The target is the putative pre-16S rRNA nuclease from Bacillota.

Target sequence: MQRVVGLDVGNKTIGVAVSDPLGLTAQGVTVLKRSQLTADVEAVINILERYQTQEVVIGLPLNMNGTKGPQAQVAEDFGAALQEQGIKISFIDERLTSVAAERVLLAGDVRRAKRKQVIDMLAAQLILEVYLQRRQAK

Starting minibinder sequence: HNNSSESDKDKAADRLLIDIQIIRLIRDIAILRKAYREMPLSDEMREKTLEEIEELIAKVIELLKQ

Backbone model:
Amino acid sequence: MQRVVGLDVGNKTIGVAVSDPLGLTAQGVTVLKRSQLTADVEAVINILERYQTQEVVIGLPLNMNGTKGPQAQVAEDFGAALQEQGIKISFIDERLTSVAAERVLLAGDVRRAKRKQVIDMLAAQLILEVYLQRRQAK
Amino acid sequence: HNNSSESDKDKAADRLLIDIQIIRLIRDIAILRKAYREMPLSDEMREKTLEEIEELIAKVIELLKQ
Repeated sequence: MQRVVGLDVGNKTIGVAVSDPLGLTAQGVTVLKRSQLTADVEAVINILERYQTQEVVIGLPLNMNGTKGPQAQVAEDFGAALQEQGIKISFIDERLTSVAAERVLLAGDVRRAKRKQVIDMLAAQLILEVYLQRRQAK
Repeated sequence: HNNSSESDKDKAADRLLIDIQIIRLIRDIAILRKAYREMPLSDEMREKTLEEIEELIAKVIELLKQ
């Protein structure tokens, strides 16, 4: 089983998580600071090479009415850039999963950049966990 | 001294996030230990799984020092 990398893609940061070798759990890896699209893609590819995988799942933060907001467009644009590099991309719709609820709970008292980095990494973990659970249910 | 209320809230928030991380790691360790005992794993996958468990335990220990 190859590992899977989960991404929480935003305007300023990308939260990164990776699965265990059995594909059962997700662990936080890092939070990347965004600079330029090309450099950001290269940074993610370096992480994929370290974990010997080309499979990525990205959280898709749609508006509750199902329309695509600016945050969802950012995630899709990044996913498209990775797809151009031959990476297998899946999206997880965050509206109807525990990801949305847990982001709210984790963010309820966020006032420091340090805590935000931890929360962004946990968000990537949650995205990846949902994907792994859905894959196992098949 | 009287300004410690915001510092106390920051310390409490930091501690909460650490505790959440520890709880999630303990859950994940339990999942991997169960799989290690129950799944028909190759020798290579058994070793990789044990290495992952050891890494997660080390992360818990590090977080407990904070």

All structures and binding effects described here are computed predictions, and none has been measured.

What happens if the binder's first helix changes from L to A at position 32? Predicted binding is far weaker, so the starting design remains the parent sequence. The binder's L32 rests against D20 and T25 in a target loop, whereas the alanine variant cannot be placed on the target with confidence. A lone methyl group probably falls short of the surface that leucine covers.

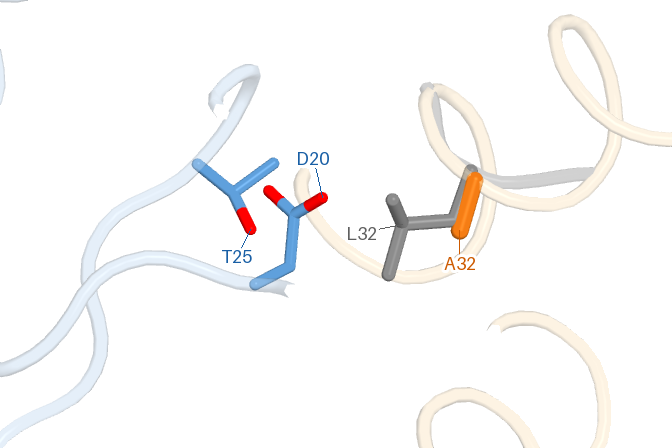
L to A at position 32 is shown laid onto the parent's pose, with the old side chain in gray, the new one in orange, and target D20 and T25 in blue. Only one of the repeated predictions is pictured each time, with dashes for its possible hydrogen bonds; a bond that most other predictions lack is treated as absent in the text.

How does the first helix take L to W at position 17? This change is computed to be strongly unfavorable and is dropped. In the parent sequence, L17 lies against R115 and I119 on a target helix. No reliable complex emerges with tryptophan, which suggests that its broad, rigid ring is too bulky for this spot, even though it is hydrophobic.

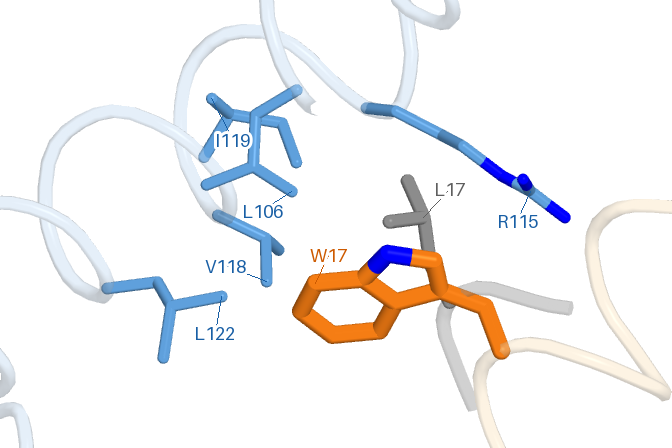
L to W at position 17 is shown with target L106, R115, V118, I119 and L122.

What about E to Q at position 52, in the second helix? Predicted binding is about the same, and the parent sequence keeps its glutamate. The binder's E52 forms a salt bridge with target R3 and touches target D20 and P21. Glutamine has nearly the same shape, preserves that packing and hydrogen-bonds to R3, so the charge itself appears dispensable.

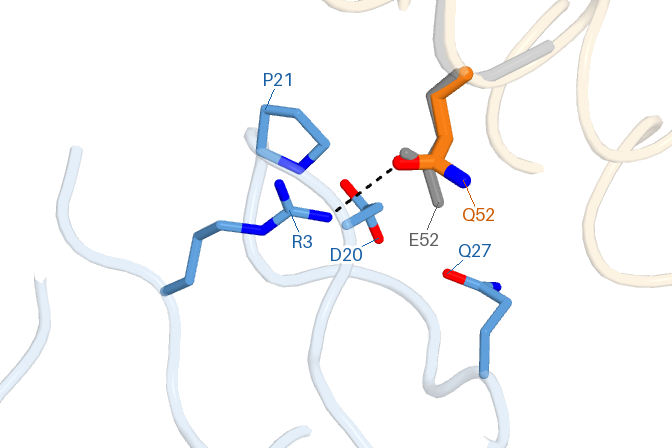
E to Q at position 52 appears beside target R3, D20, P21 and Q27.

Suppose the first helix gets A to P at position 13: what follows? The variant is predicted to bind much more weakly and is set aside. The binder's A13 sits against target R115, while proline touches target D109 instead. Proline lacks the backbone NH that a helix uses for hydrogen bonding, so it may distort the stretch that faces R115.

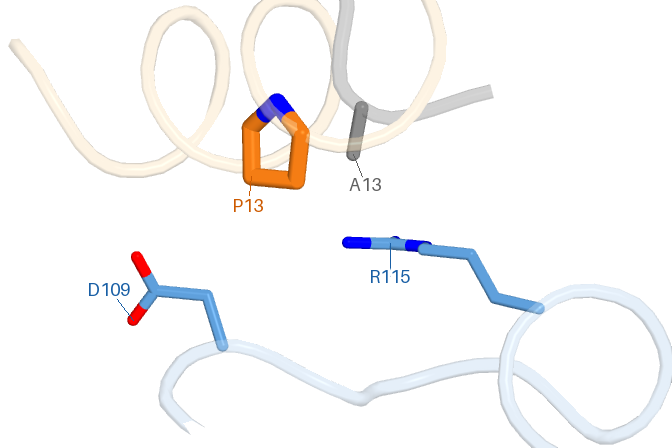
A to P at position 13 is drawn with target D109 and R115.

Back in the later part of that helix, what does L to Q at position 32 do? Predicted binding is far weaker, and leucine stays. Glutamine reaches the same target residues, D20 and T25, and even hydrogen-bonds to them. Elsewhere, however, binder A13 loses target R115, and binder E52 loses target R3 and P21. Taken with the alanine result, this suggests that the position needs both reach and a nonpolar surface, and that new hydrogen bonds are no substitute.

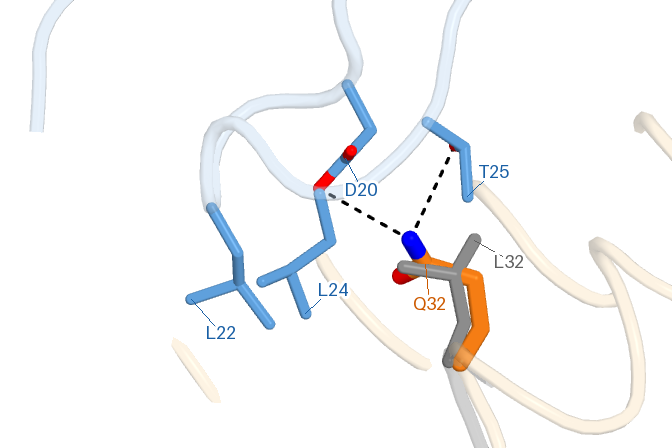
L to Q at position 32 is shown among target D20, L22, L24 and T25.

What comes of combining L to A at position 25, R to K at position 27, K to R at position 34 and I to T at position 61? The set is computed to be unfavorable and is not kept. Binder position 25 only grazes target Q27 either way, lysine preserves the salt bridge from position 27 to target E129, and positions 34 and 61 have no lasting contact. Meanwhile, binder L17 gains target V118, binder K59 hydrogen-bonds to target Q27, and binder T49 loses target L22. These mixed shifts do not clearly explain the decline.

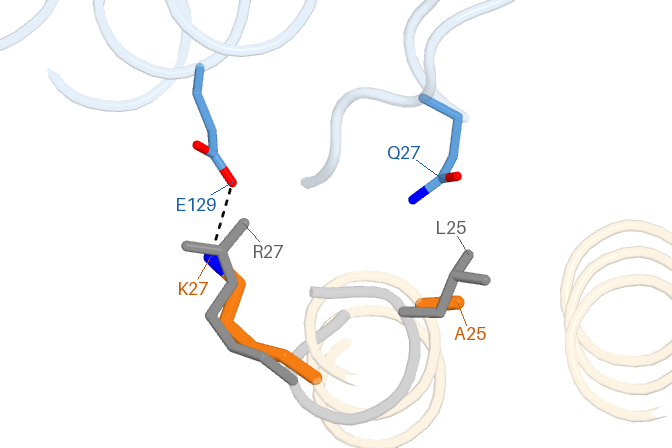
R to K at position 27 and L to A at position 25 appear with target Q27 and E129.

How does a variant fare with A to I at position 13, I to S at position 20, Q to N at position 21 and L to F at position 32? Its predicted binding is far weaker, so the parent sequence stands. In the parent's first helix, A13 meets target R115, I20 meets target L106, Q21 skims target V118 and L122, and L32 covers target D20 and T25. The variant has no dependable placement. Crowding at 13 or 32 and lost hydrophobic contact at 20 are all plausible causes, but they cannot be separated.

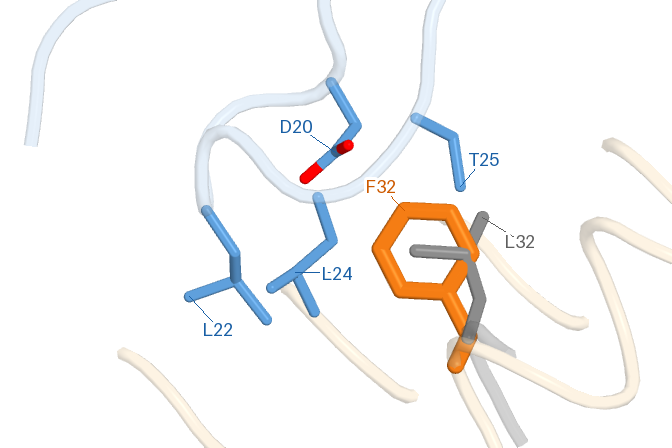
L to F at position 32 is drawn with target D20, L22, L24 and T25.

And with D to P at position 14, L to Q at position 17, E to Q at position 52 and L to A at position 56? This combination is computed to be very unfavorable and is discarded. The parent's D14 pairs with target R112 and R115, its L17 lies on target R115 and I119, and its L56 touches target Q27. Where the variant sits is uncertain. Since glutamine at 52 makes little difference alone, suspicion falls on the other changes, which put proline in a helix and remove leucine packing.

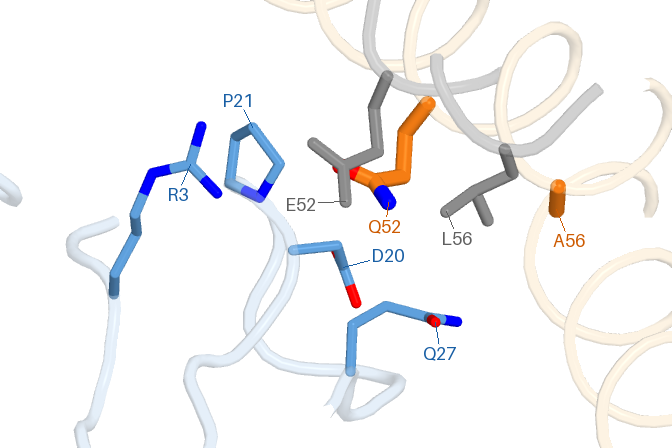
E to Q at position 52 and L to A at position 56 are shown with target R3, D20, P21 and Q27.

What does D to N at position 14 do by itself? Predicted binding is weaker, and aspartate is retained. The binder's salt bridges to target R112 and R115 give way to a hydrogen bond and packing with R115 alone. Because asparagine is almost the same size as aspartate, the negative charge is probably what suits these arginines.

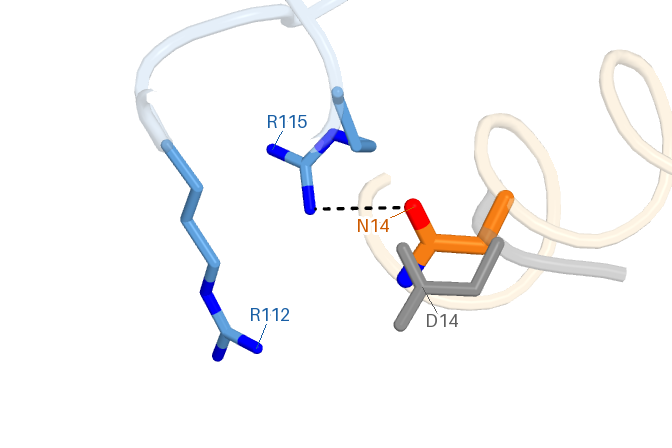
D to N at position 14 appears beside target R112 and R115.

Farther along the first helix, what is the effect of R to N at position 24? Modelled binding is much weaker, so arginine stays. The binder's R24 forms salt bridges with target E102 and E129, and the variant finds no convincing position on the target. Short, neutral asparagine likely lacks both the reach and the charge to link those glutamates.

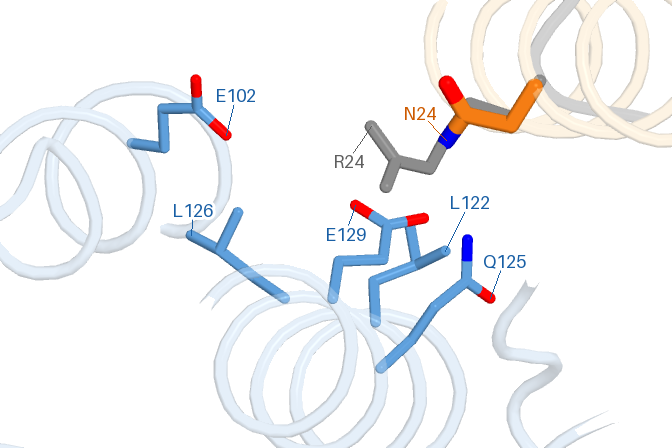
R to N at position 24 is shown with target E102, L122, Q125, L126 and E129.

How about D to Y at position 10, early in the same helix? The change is computed to be unfavorable and is left behind. The binder's D10 holds target R115 through a salt bridge and a backbone hydrogen bond. Tyrosine instead hydrogen-bonds to target D109 and leans on D109 and R111, while binder A13 also loses R115. The new contacts apparently do not repay the lost hold on that arginine.

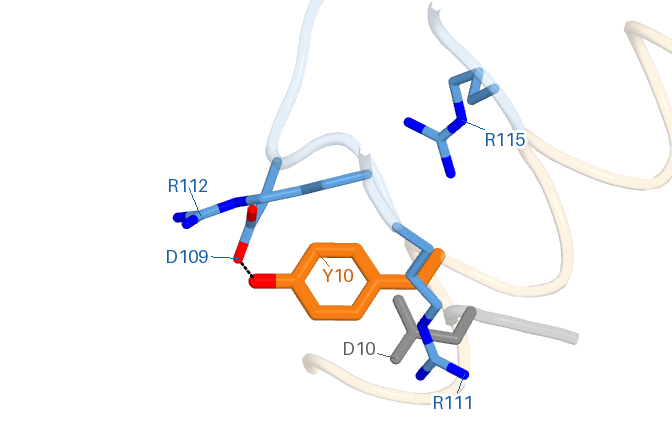
D to Y at position 10 is drawn with target D109, R111, R112 and R115.

What if the first helix takes A to L at position 13, R to L at position 24, D to E at position 28 and I to V at position 31? Predicted binding is far weaker, and none of these is carried forward. Besides the contacts of A13 and R24, the parent has D28 against target T25 and Q27, and I31 against target L24 and T25. The variant yields no trustworthy complex. Losing the R24 salt bridges would fit the asparagine result at that position, though the other changes may contribute.

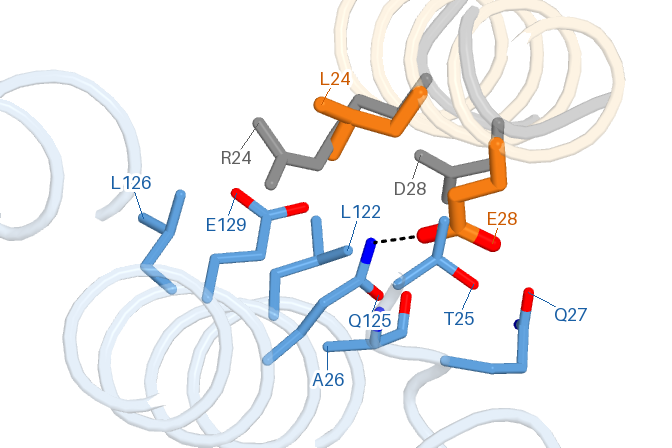
D to E at position 28 and R to L at position 24 appear with target T25, A26, Q27, L122, Q125, L126 and E129.

Where does E to M at position 52 leave the binder? Predicted binding is essentially unchanged, and the parent sequence is kept. Methionine gives up the salt bridge to target R3 but still lies against target D20 and P21. Glutamate, glutamine and methionine all share that packing, which suggests that it matters more here than a polar link to R3.

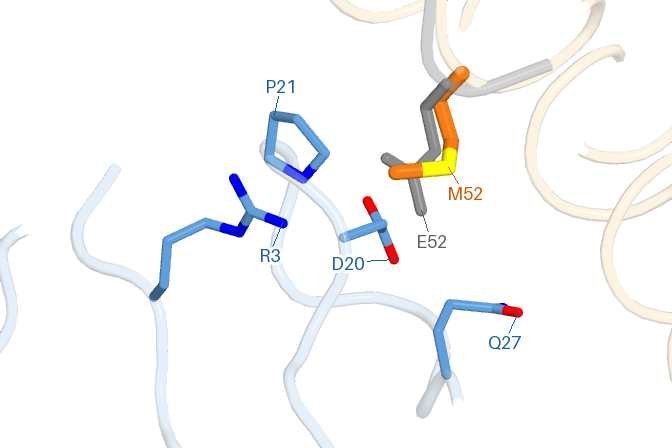
E to M at position 52 is shown beside target R3, D20, P21 and Q27.

One turn earlier in the second helix, what follows from K to W at position 48? The variant is predicted to bind more weakly, so lysine remains. Both side chains rest on target P21, and the contacts do not explain the difference. Aromatic rings often stack well on proline, but no benefit shows here.

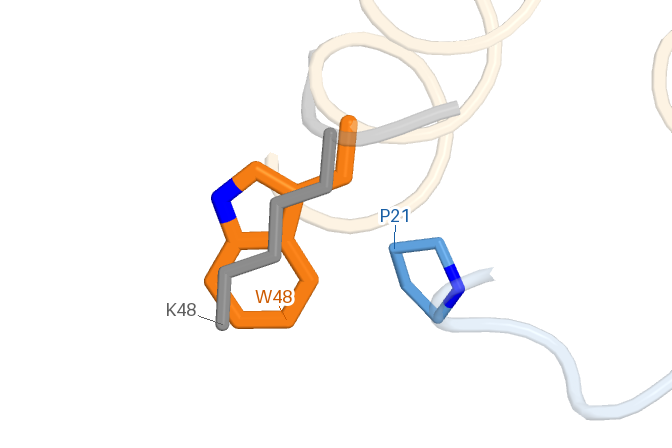
K to W at position 48 is drawn with target P21.

What happens with D to N at position 28, in the first helix? Predicted binding is stronger, and this variant becomes the parent sequence. The binder's D28 touches target T25 and hydrogen-bonds to target Q27, but it also lies near the negative charge of target E129. Asparagine keeps the T25 contact and hydrogen-bonds to the backbone of target A26, in a strand. Relief of repulsion and an amide that can donate a hydrogen bond probably both help. Elsewhere, binder L17 gains target V118 and binder L25 settles against target Q27, while binder I31 loses target L24.

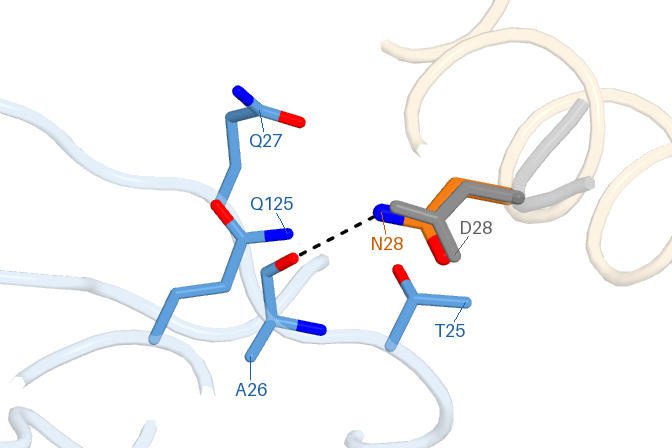
D to N at position 28 appears with target T25, A26, Q27 and Q125.

On this new parent sequence, what does D to E at position 10 do? Computed binding stays about level, and the change is not adopted here. Glutamate preserves the salt bridge to target R115 and adds packing and a salt bridge with target R112. An extra ion pair may bring little because its charges must give up some contact with water.

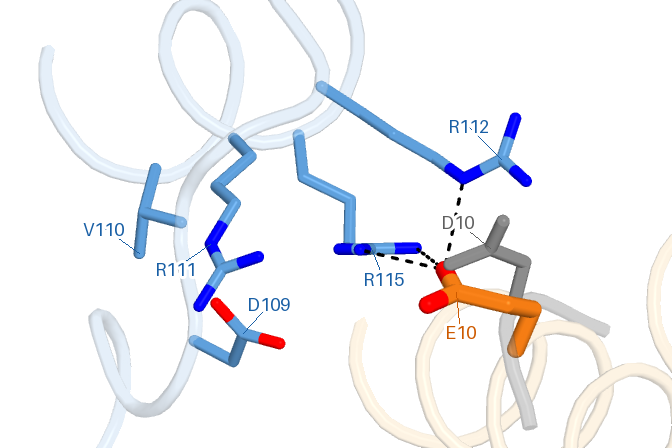
D to E at position 10 is shown with target D109, V110, R111, R112 and R115.

What results from Q to D at position 21, L to Y at position 25, R to Q at position 27 and L to A at position 56? Together they are computed to be strongly unfavorable, and all are dropped. The binder's Y25 keeps leucine's contact with target Q27 and adds a hydrogen bond. However, binder position 21 leaves target V118 and only brushes target Q27, position 27 loses its salt bridge to target E129, and position 56 no longer reaches target Q27. The losses plausibly outweigh the gain, though no single change can be blamed.

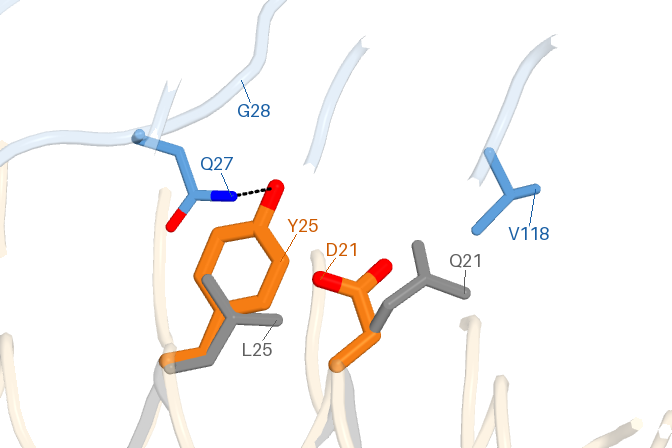
L to Y at position 25 and Q to D at position 21 are drawn with target Q27, G28 and V118.

And what of D to E at position 10, D to N at position 19, E to R at position 47 and K to L at position 59? Predicted binding is stronger, and all four changes enter the parent sequence. Binder position 10 keeps its salt bridge to target R115, positions 19 and 47 have no lasting contact before or after, and position 59 gives up a faint touch on target Q27 and G28. Relative to the parent, binder R24 picks up a salt bridge with target E102, and binder I31 regains target L24. Glutamate at 10 makes little difference alone, so the other changes or the combination presumably matter, but their direct contacts do not show how.

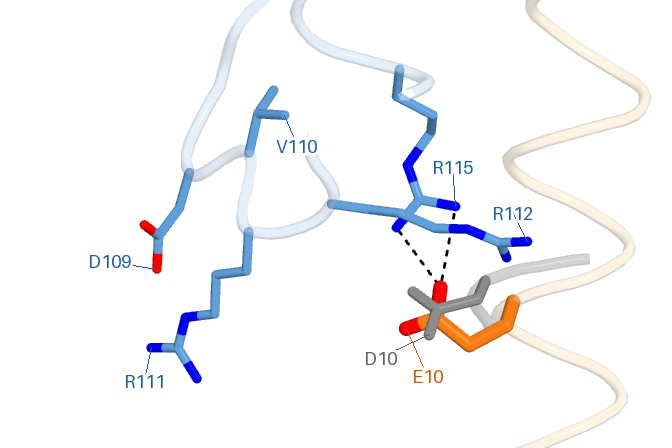
D to E at position 10 appears beside target D109, V110, R111, R112 and R115.

This variant, which also carries D to N at position 28, is the best overall, with predicted binding far stronger than that of the starting design and a confidently modelled interface.

Final sequence: HNNSSESDKEKAADRLLINIQIIRLIRNIAILRKAYREMPLSDEMRRKTLEEIEELIALVIELLKQ

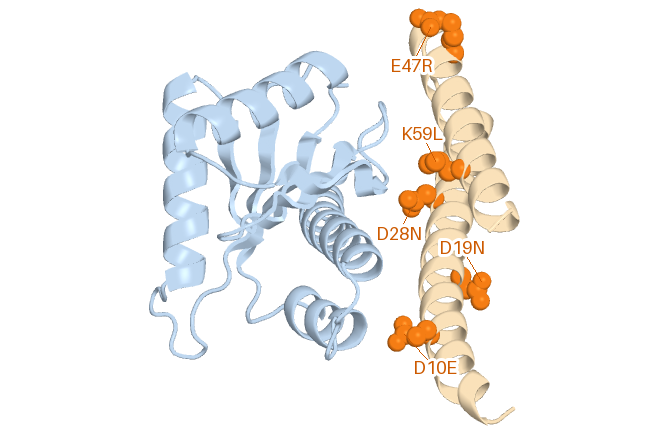
The whole final complex is shown with the target in pale blue, the binder in pale orange, and the side chains that differ from the start as orange spheres.

What, then, does this target want from a binder? The predictions favor a first helix that matches the target's charges. That means aspartate or glutamate at position 10 and aspartate at 14, facing the target's R112 and R115 region, and arginine at 24, facing target E102 and E129. At binder position 28 they favor neutral asparagine, which can bond to the backbone of target A26 without setting a like charge beside target E129.

Around these polar contacts, the predictions favor fitted nonpolar side chains: alanine at 13 against target R115, leucine at 17 against target R115 and I119, and leucine at 32 against target D20 and T25. Binder I20, L25, I31 and L56 add packing, although none is tested alone, and the unchanged L41, M45 and T49 cover target L22. Binder position 52 accepts glutamate, glutamine or methionine, while 48 does better with lysine than with tryptophan.

The predictions argue against proline at 13, tryptophan at 17, tyrosine at 10, a small or polar residue at 32, and loss of the charge at 14 or 24.